# Interface swaps in a minibinder against a bacterial anti-sigma factor antagonist

The target is a bacterial anti-sigma factor antagonist: MAAKSGIKIKVKKKGEISIVEIDGAIKSGMEFDLADELESCMHEAKVPKIIVDMKKVPFINSAALGILLNIYKEIERRNGRFGLCAISSDVDHLLEITKLGSVFDIYKNQDDALDSIAD

The starting minibinder has 68 residues: NSLSQTKRRALYDLVEVIYDVLRKENGGKDVSEEVREKMKKVFKLAGEDDPETMQEYVDEILELLAAQ

The predicted pose of the binder on its target:
């Protein structure tokens, strides 16, 4: 099975906010699909607003974490908003040990993220 | 090769931000010498076309942080 079939990415729009729903563990090679999609969403607007829904993401590798961080930093530079929601316990643990939980905006679910970001 | 560069940049920036956060926390005194040495290796490898070795060092850093 090809690496691309290991994750599925669906994007939906709510006003000016892109909701990126990821299904699957992000393993070697799949981090590039993540990067491509997030960069596409980011460049659709001058002030990007992106929510990454990780409800169906049981695991991410270190490169994927770095990609999320790169996207966060660029969105911040553009005065946009970038949020993660519904992170698994394994992803939450990774954020705790890296201390990146204080860097990312993390929400319980899409509705909470939308309430905060739509302001 | 753009895929290698993308991966190396992601790993480099990850370590750089982790280091910055750790420096601000408790004045940086919790950053062990072993973690610092591995971070230096990650930064050195960013100029080479070996993202897999770079990722191995990053994963080792994460394991050390988890043990603290």
């Amino acid at each position: 099975m090809a690496a691309k079939s290991g994750i599925k990415i669906k994007v939906k729009k709510k006003g000016e906010i892109s909701i990126v729903e990821i299904d699957g563990a992000i393993k070697s090679g799949m981090e590039f699909d993540l990067a491509d999609e997030l960069e596409s969403c980011m460049h659709e607007a001058k002030v990007p607003k992106i929510i990454v829904d990780m409800k169906k993401v049981p695991f991410i590798n270190s490169a994927a974490l770095g990609i999320l961080l790169n996207i966060y930093k660029e969105i911040e530079r553009r005065n946009g908003r970038f949020g993660l929601c519904a992170i698994s316990s394994d992803v939450d643990h990774l954020l705790e040990i890296t201390k990146l939980g204080s860097v990312f905006d993390i929400y319980k679910n899409q509705d909470d993220a939308l309430d905060s970001i739509a302001d | 090769n753009s895929l290698s560069q993308t991966k190396r940049r992601a790993l480099y920036d990850l370590v750089e931000v982790i280091y910055d956060v750790l420096r601000k926390e408790n004045g940086g005194k919790d950053v062990s010498e072993e973690v610092r040495e591995k971070m230096k290796k990650v930064f050195k490898l960013a100029g080479e076309d070996d993202p897999e070795t770079m990722q191995e060092y990053v994963d080792e850093i994460l394991e050390l942080l988890a043990a603290q």

All structures and effects described here are computed predictions, not experimental measurements.

## Binder helices 1 and 3

The first mutant swaps leucine 14 to threonine, isoleucine 18 to aspartate, glutamate 25 to aspartate and aspartate 59 to isoleucine, which is predicted to weaken binding greatly. In the parent, binder Leu14 lies against target Ser62, Leu65 and Gly66, and binder Ile18 against Thr98. The mutant cannot be placed reliably, perhaps because polar groups are costly to bury at these sites. The starting design remains the parent.

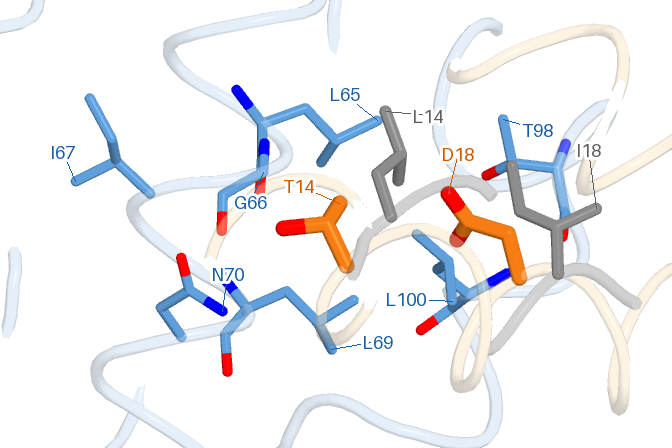
Leucine 14 to threonine and isoleucine 18 to aspartate, overlaid on the parent's pose near target Leu65, Gly66 and Thr98, with old side chains gray, new ones orange and target residues blue. Only one of the repeated predictions is pictured each time, with dashes for its possible hydrogen bonds; only those that persist from model to model count as bonds in the text.

Swapping threonine 6 to serine, alanine 10 to leucine, aspartate 13 to serine and leucine 65 to alanine may make the binder far less potent, according to the prediction. No dependable binding mode emerges. Binder Ala10 normally sits against target Gly66 and Ile67, where leucine may be too large, although its effect is not separated from the others.

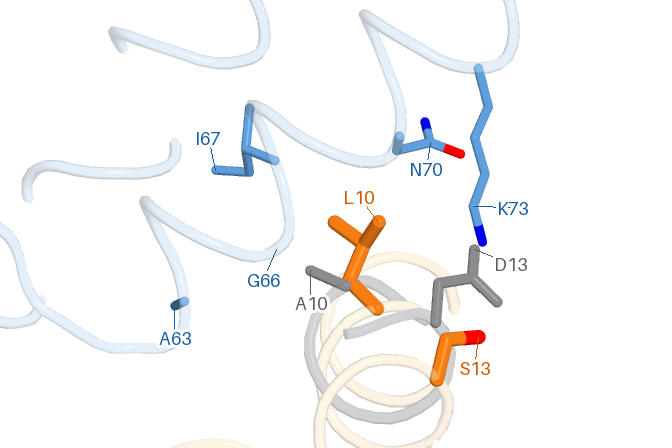
Alanine 10 to leucine and aspartate 13 to serine, near target Gly66, Ile67 and Asn70.

If aspartate 13 goes to serine, glutamine 55 to methionine, aspartate 59 to glutamate and alanine 66 to glutamate, the parent is expected to be roughly matched. Binder Ser13 and Glu59 preserve the hydrogen bonds to target Asn70 and Ser62, respectively. Binder Met55 trades a hydrogen bond to Ser62 for contact with Asn61, and binder Glu66 adds a hydrogen bond to target His93, while binder Thr6 leaves target Phe32. Gains and losses appear to balance, and the parent is kept.

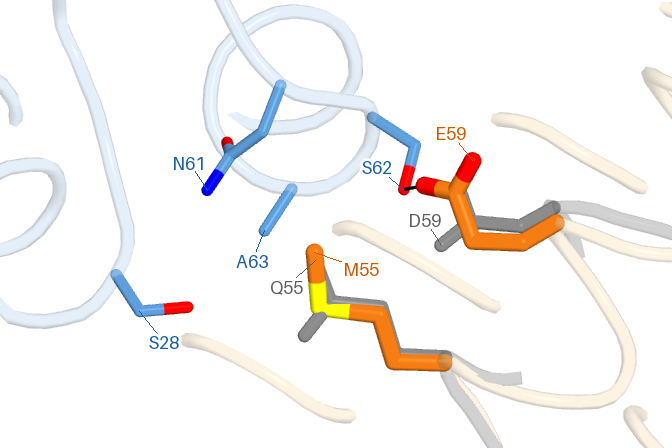
Glutamine 55 to methionine and aspartate 59 to glutamate, near target Asn61 and Ser62.

Alanine 10 to methionine, on its own, is predicted to weaken binding sharply. Binder Met10 touches target Ile67 and Asn70 but gives up alanine's contact with Gly66, and a new contact between binder Leu62 and target Leu94 does not compensate. Glycine lets a neighboring helix approach closely, so a long side chain opposite it probably spoils the fit.

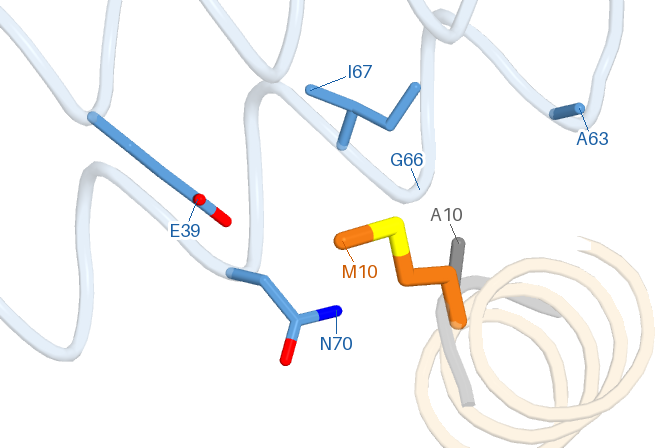
Alanine 10 to methionine, near target Gly66, Ile67 and Asn70.

## Around target Thr98 and Leu100

Swapping isoleucine 18 to threonine and alanine 66 to glycine is predicted to render the binder more potent. Binder Thr18 still rests on target Thr98, and its hydroxyl allows a hydrogen bond to that residue's backbone, while binder Gly66 only grazes Ile97. Binder Asp13 also gains a salt bridge to target Lys73, and binder Leu14 reaches Thr98 and Leu100. Neither swap can be credited alone, and both pass into the new parent.

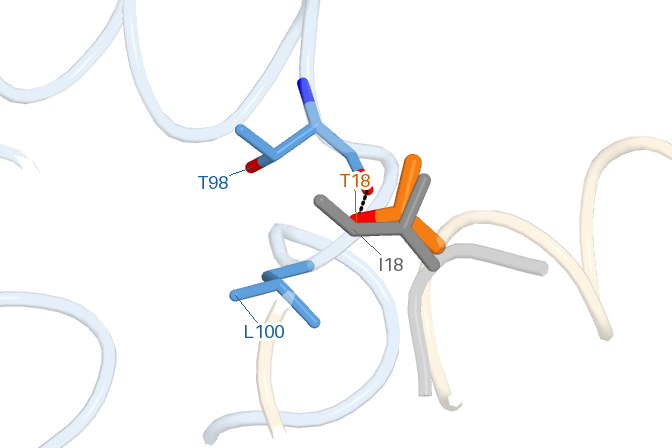
Isoleucine 18 to threonine, near target Thr98 and Leu100.

If valine 21 goes to leucine, the parent is expected to be outperformed. Binder Leu21 keeps valine's contact with target Lys99 and extends to Leu100, which binder Leu14 and Val17 cease to touch. Leu14 also leaves target Thr98, while binder Leu62 meets Ile97. The longer nonpolar side chain plausibly fills this patch better, and the mutant becomes the parent.

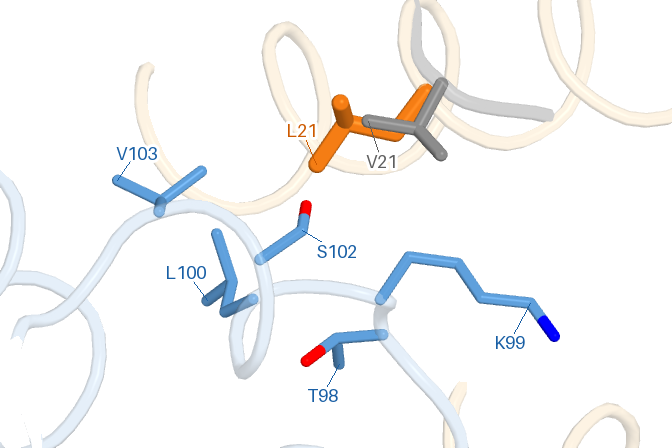
Valine 21 to leucine, near target Lys99, Leu100 and Val103.

## The center of helix 1 and its charged flanks

Lysine 7 to isoleucine with leucine 65 to aspartate greatly weakens predicted binding. Binder Ile7 still touches target Phe32 but loses the salt bridge to Glu31 and the contact with Ala63. Binder Asp65 and Leu62 come away from target Ile97, and binder Gln55 loses its hydrogen bond to Ser62. The missing charge pair, the lost nonpolar packing or both could be responsible.

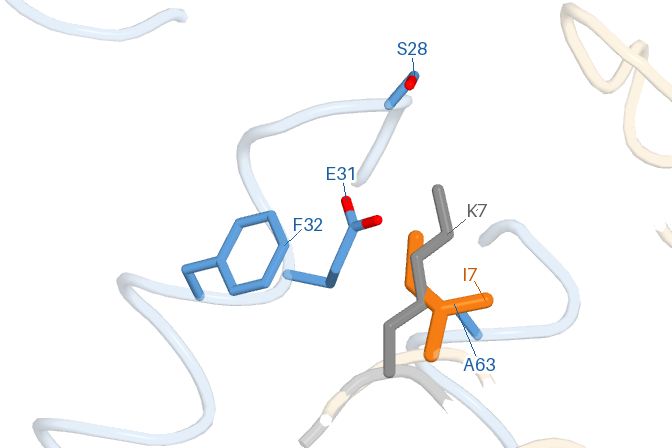
Lysine 7 to isoleucine, near target Glu31, Phe32 and Ala63.

Threonine 6 to serine with leucine 14 to arginine is expected to leave the binder far less potent. The mutant has no convincing placement on the target. In the parent, binder Thr6 touches target Phe32, and binder Leu14 meets Ser62 and Leu65. A long, charged arginine is probably hard to accommodate in the middle of the interface.

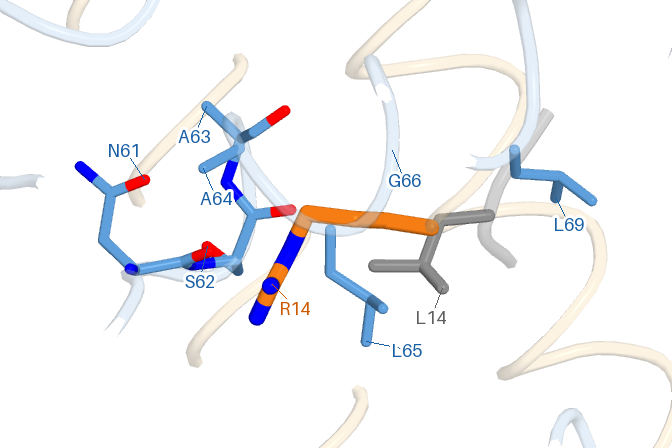
Leucine 14 to arginine, overlaid on the parent's pose near target Ser62, Leu65 and Gly66.

If glutamate 25 goes to arginine, the parent is predicted to be much the better binder. Binder Glu25 lies along target Lys99 and forms a salt bridge with it, whereas Arg25 brings a second positive charge close by. Repulsion is a likely cause, and binder Leu62 and Leu65 also lose hold of target Ile97.

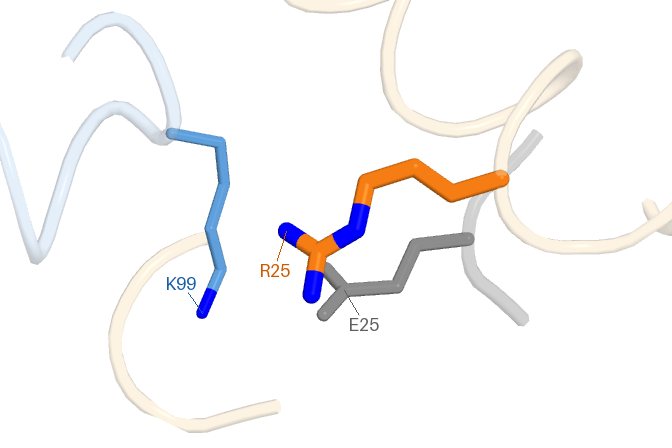
Glutamate 25 to arginine, beside target Lys99.

Swapping leucine 3 to phenylalanine, leucine 11 to threonine, valine 17 to phenylalanine and leucine 65 to lysine severely weakens computed binding. The original side chains cover, in order, target Phe32, the Ser62 and Ala63 pair, Leu69 and Ile97. All these sites now meet a different size or polarity, and the modelled complex is too uncertain to show which change matters.

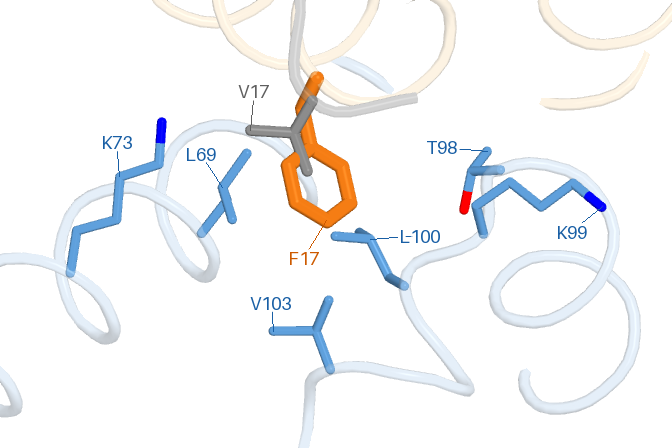
Valine 17 to phenylalanine, near target Leu69, Lys73 and Leu100.

Leucine 11 to tryptophan with glycine 66 to isoleucine is predicted to render the binder much less potent. Both swaps add bulk, the first against target Ser62 and Ala63 and the second near target His93 and Ile97. Crowding is a reasonable inference, but there is no reliable pose to confirm it.

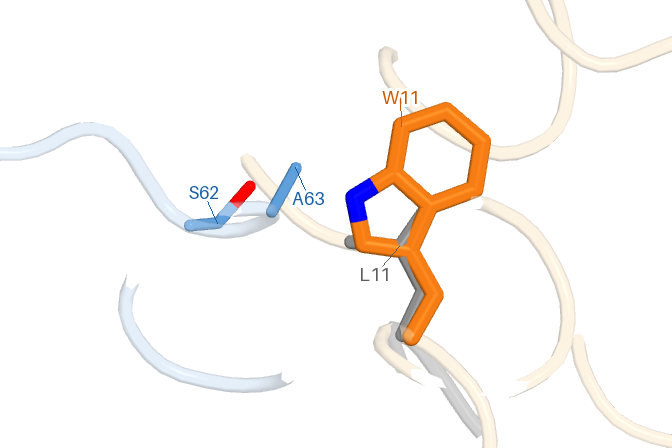
Leucine 11 to tryptophan, near target Ser62 and Ala63.

## Target Lys99 and the polar contacts

If glutamate 25 goes to tryptophan, the parent is expected to bind far better than the mutant. Binder Trp25 makes no lasting target contact, so nothing replaces the salt bridge and packing with Lys99. Binder Thr6, Gln55 and Leu62 also lose their respective contacts with target Phe32, Ser62 and Ile97, which suggests a disturbance across the interface.

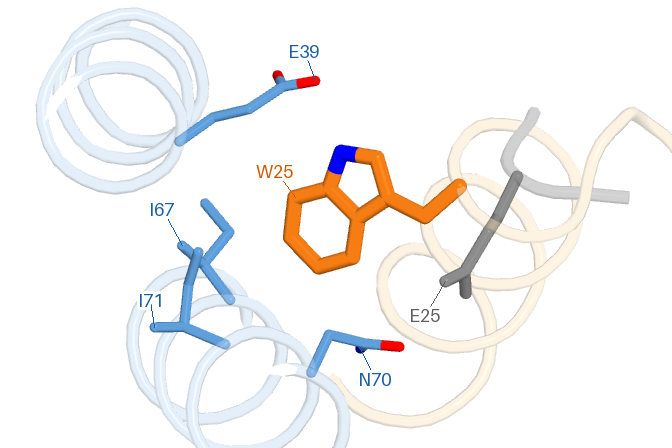
Glutamate 25 to tryptophan, with the parent overlaid on the mutant's pose near target Glu39, Ile67, Asn70 and Ile71.

Aspartate 13 to glutamine with glutamine 55 to isoleucine is predicted to weaken binding greatly, and the mutant's position is unresolved. Neutral glutamine cannot reproduce the salt bridge to target Lys73, and an isoleucine side chain cannot hydrogen bond to target Ser62. Serine and methionine are tolerated at these binder positions in an earlier mutant, however, so side-chain shape or the surrounding swaps may also matter.

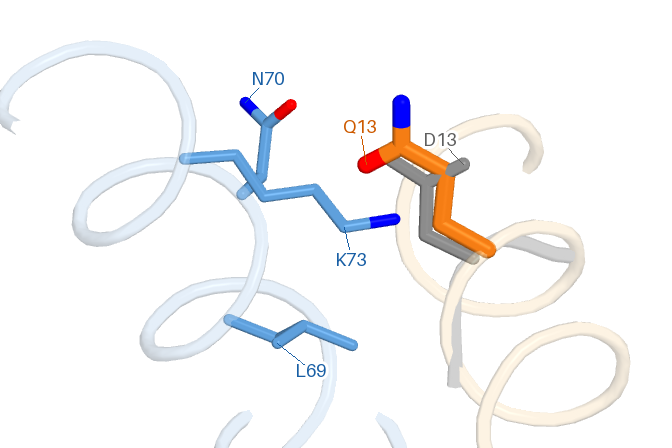
Aspartate 13 to glutamine, near target Leu69, Asn70 and Lys73.

Swapping leucine 3 to lysine, threonine 6 to isoleucine, glutamate 25 to phenylalanine and valine 31 to proline may, by the prediction, make the binder more potent. Binder Phe25 forgoes the salt bridge but, unlike tryptophan, lies against target Lys99 and Ser102, and binder Leu21 gains Val103. The hydrocarbon stretch of lysine can plausibly support such a ring. Binder Lys3 keeps the contact with target Phe32, Ile6 only brushes the target, and Pro31, in a binder loop, makes no persistent contact. No single swap is isolated, and all four enter the new parent.

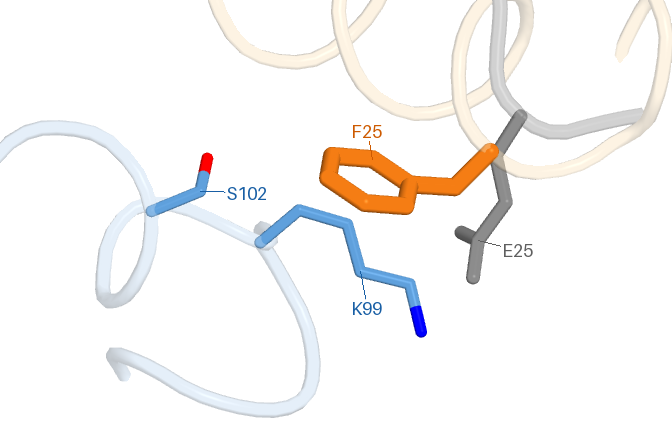
Glutamate 25 to phenylalanine, near target Lys99 and Ser102.

If aspartate 13 goes to threonine and leucine 21 to arginine, the parent is predicted to be about equalled. Binder Thr13 loses the salt bridge to target Lys73 but keeps the hydrogen bond to Asn70 and touches Leu69. Binder Arg21 leaves target Leu100, stays against Lys99 and Val103, and hydrogen bonds to Ser102 and the Lys99 backbone. The new interactions seem only to offset those lost, and the parent is retained.

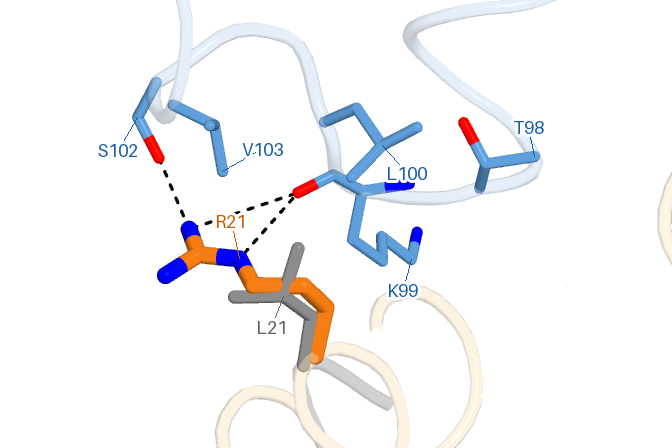
Leucine 21 to arginine, near target Lys99, Ser102 and Val103.

## Around target Ser62 and Phe32

Swapping leucine 11 to glutamate, threonine 18 to asparagine, glutamine 55 to tryptophan and aspartate 59 to tyrosine sharply weakens predicted binding. In the parent, binder Leu11 rests on target Ser62 and Ala63, while binder Gln55 and Asp59 hydrogen bond to the same serine. A new charge and two large rings may overload this small site, although no trustworthy complex is obtained.

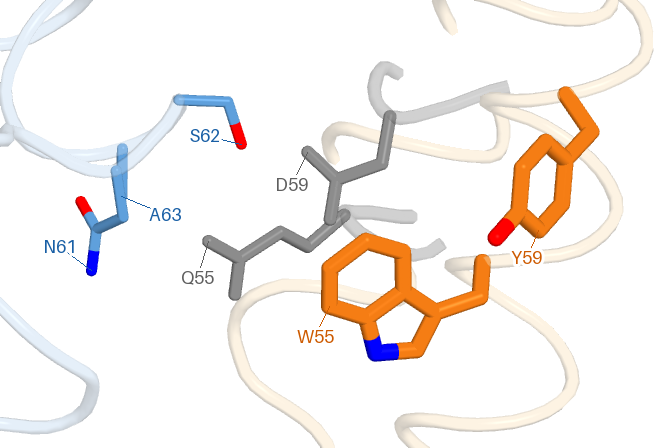
Glutamine 55 to tryptophan and aspartate 59 to tyrosine, overlaid on the parent's pose near target Asn61, Ser62 and Ala63.

Lysine 3 to leucine with valine 15 to alanine is expected to render the binder far less potent. The mutant cannot be positioned with confidence, and the contacts do not explain why: binder Leu3 touches target Phe32 in the starting design, and binder Val15 has no stable target contact. Val15 may instead support the binder's own fold.

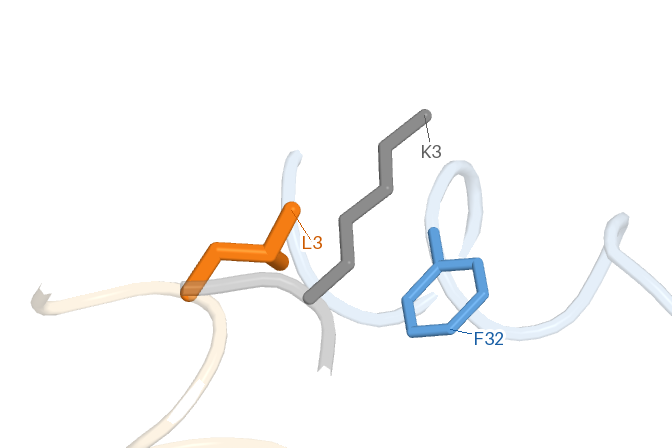
Lysine 3 to leucine, overlaid on the parent's pose beside target Phe32.

If leucine 11 goes to tryptophan, leucine 14 to methionine, threonine 18 to arginine and leucine 62 to isoleucine, the parent is predicted to remain much the better binder. The swaps reshape the surface that meets target Ser62, Ala63, Leu65, Ile97 and Thr98, and no clear binding mode results. Both mutants carrying Trp11 fare badly, consistent with limited room there, but neither tests it alone.

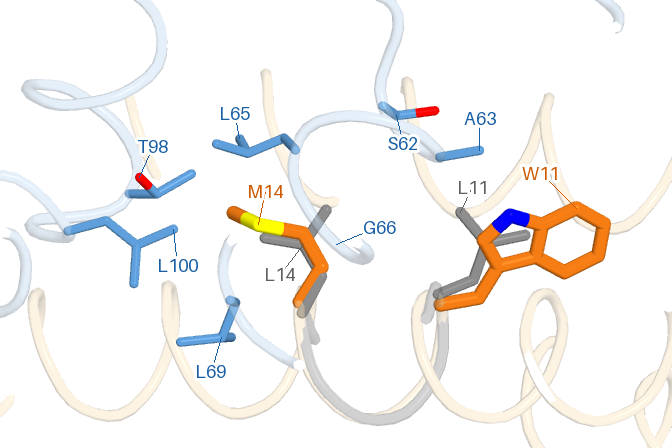
Leucine 14 to methionine and leucine 11 to tryptophan, overlaid on the parent's pose near target Ser62, Ala63 and Leu65.

## The whole interface

The best design carries leucine 3 to lysine, threonine 6 to isoleucine, isoleucine 18 to threonine, valine 21 to leucine, glutamate 25 to phenylalanine, valine 31 to proline and alanine 66 to glycine. Its interface is modelled with confidence, and it is predicted to bind far better than the starting design.

Its sequence is: NSKSQIKRRALYDLVEVTYDLLRKFNGGKDPSEEVREKMKKVFKLAGEDDPETMQEYVDEILELLGAQ

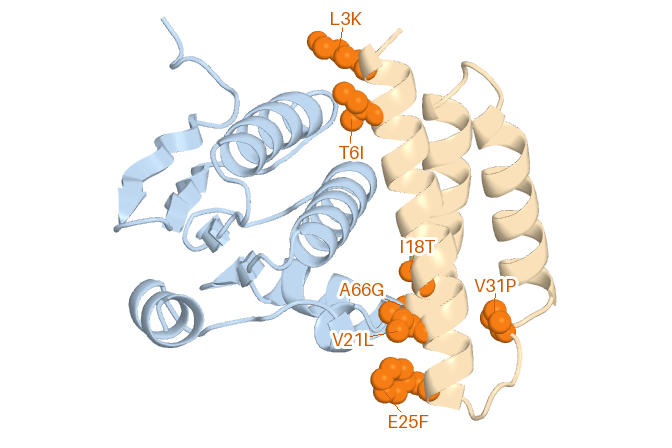
The whole final complex, with the target pale blue, the binder pale orange and side chains that differ from the start as orange spheres.

The predictions favor a binder whose helix 1 presents compact nonpolar side chains to the target helix running from Ser62 to Leu69: alanine at position 10, leucines at 11 and 14, and valine at 17. Complementary charges flank them, with binder Lys7 pairing with target Glu31 and binder Asp13 with Lys73. Short polar residues that hydrogen bond to target Asn70 also appear acceptable at position 13.

Farther along the helix, binder Thr18 rests on target Thr98, although its hydrogen bond does not persist in the best design. Leucine is favored over valine at binder position 21, where it reaches target Lys99, Leu100 and Val103. Position 25 appears to need a side chain that engages target Lys99, as glutamate does by charge and phenylalanine by packing. On helix 3, the favored design keeps hydrogen-bonding residues at 55 and 59 for target Ser62, and leucines at 62 and 65 for target Ile97.

The clearest predicted liabilities, each tested alone, are methionine at binder position 10 and arginine or tryptophan at 25. Combined swaps also argue, less directly, against bulky, polar or charged residues at 11 and 14, and against giving up the positive charge at 7 or the nonpolar side chain at 65.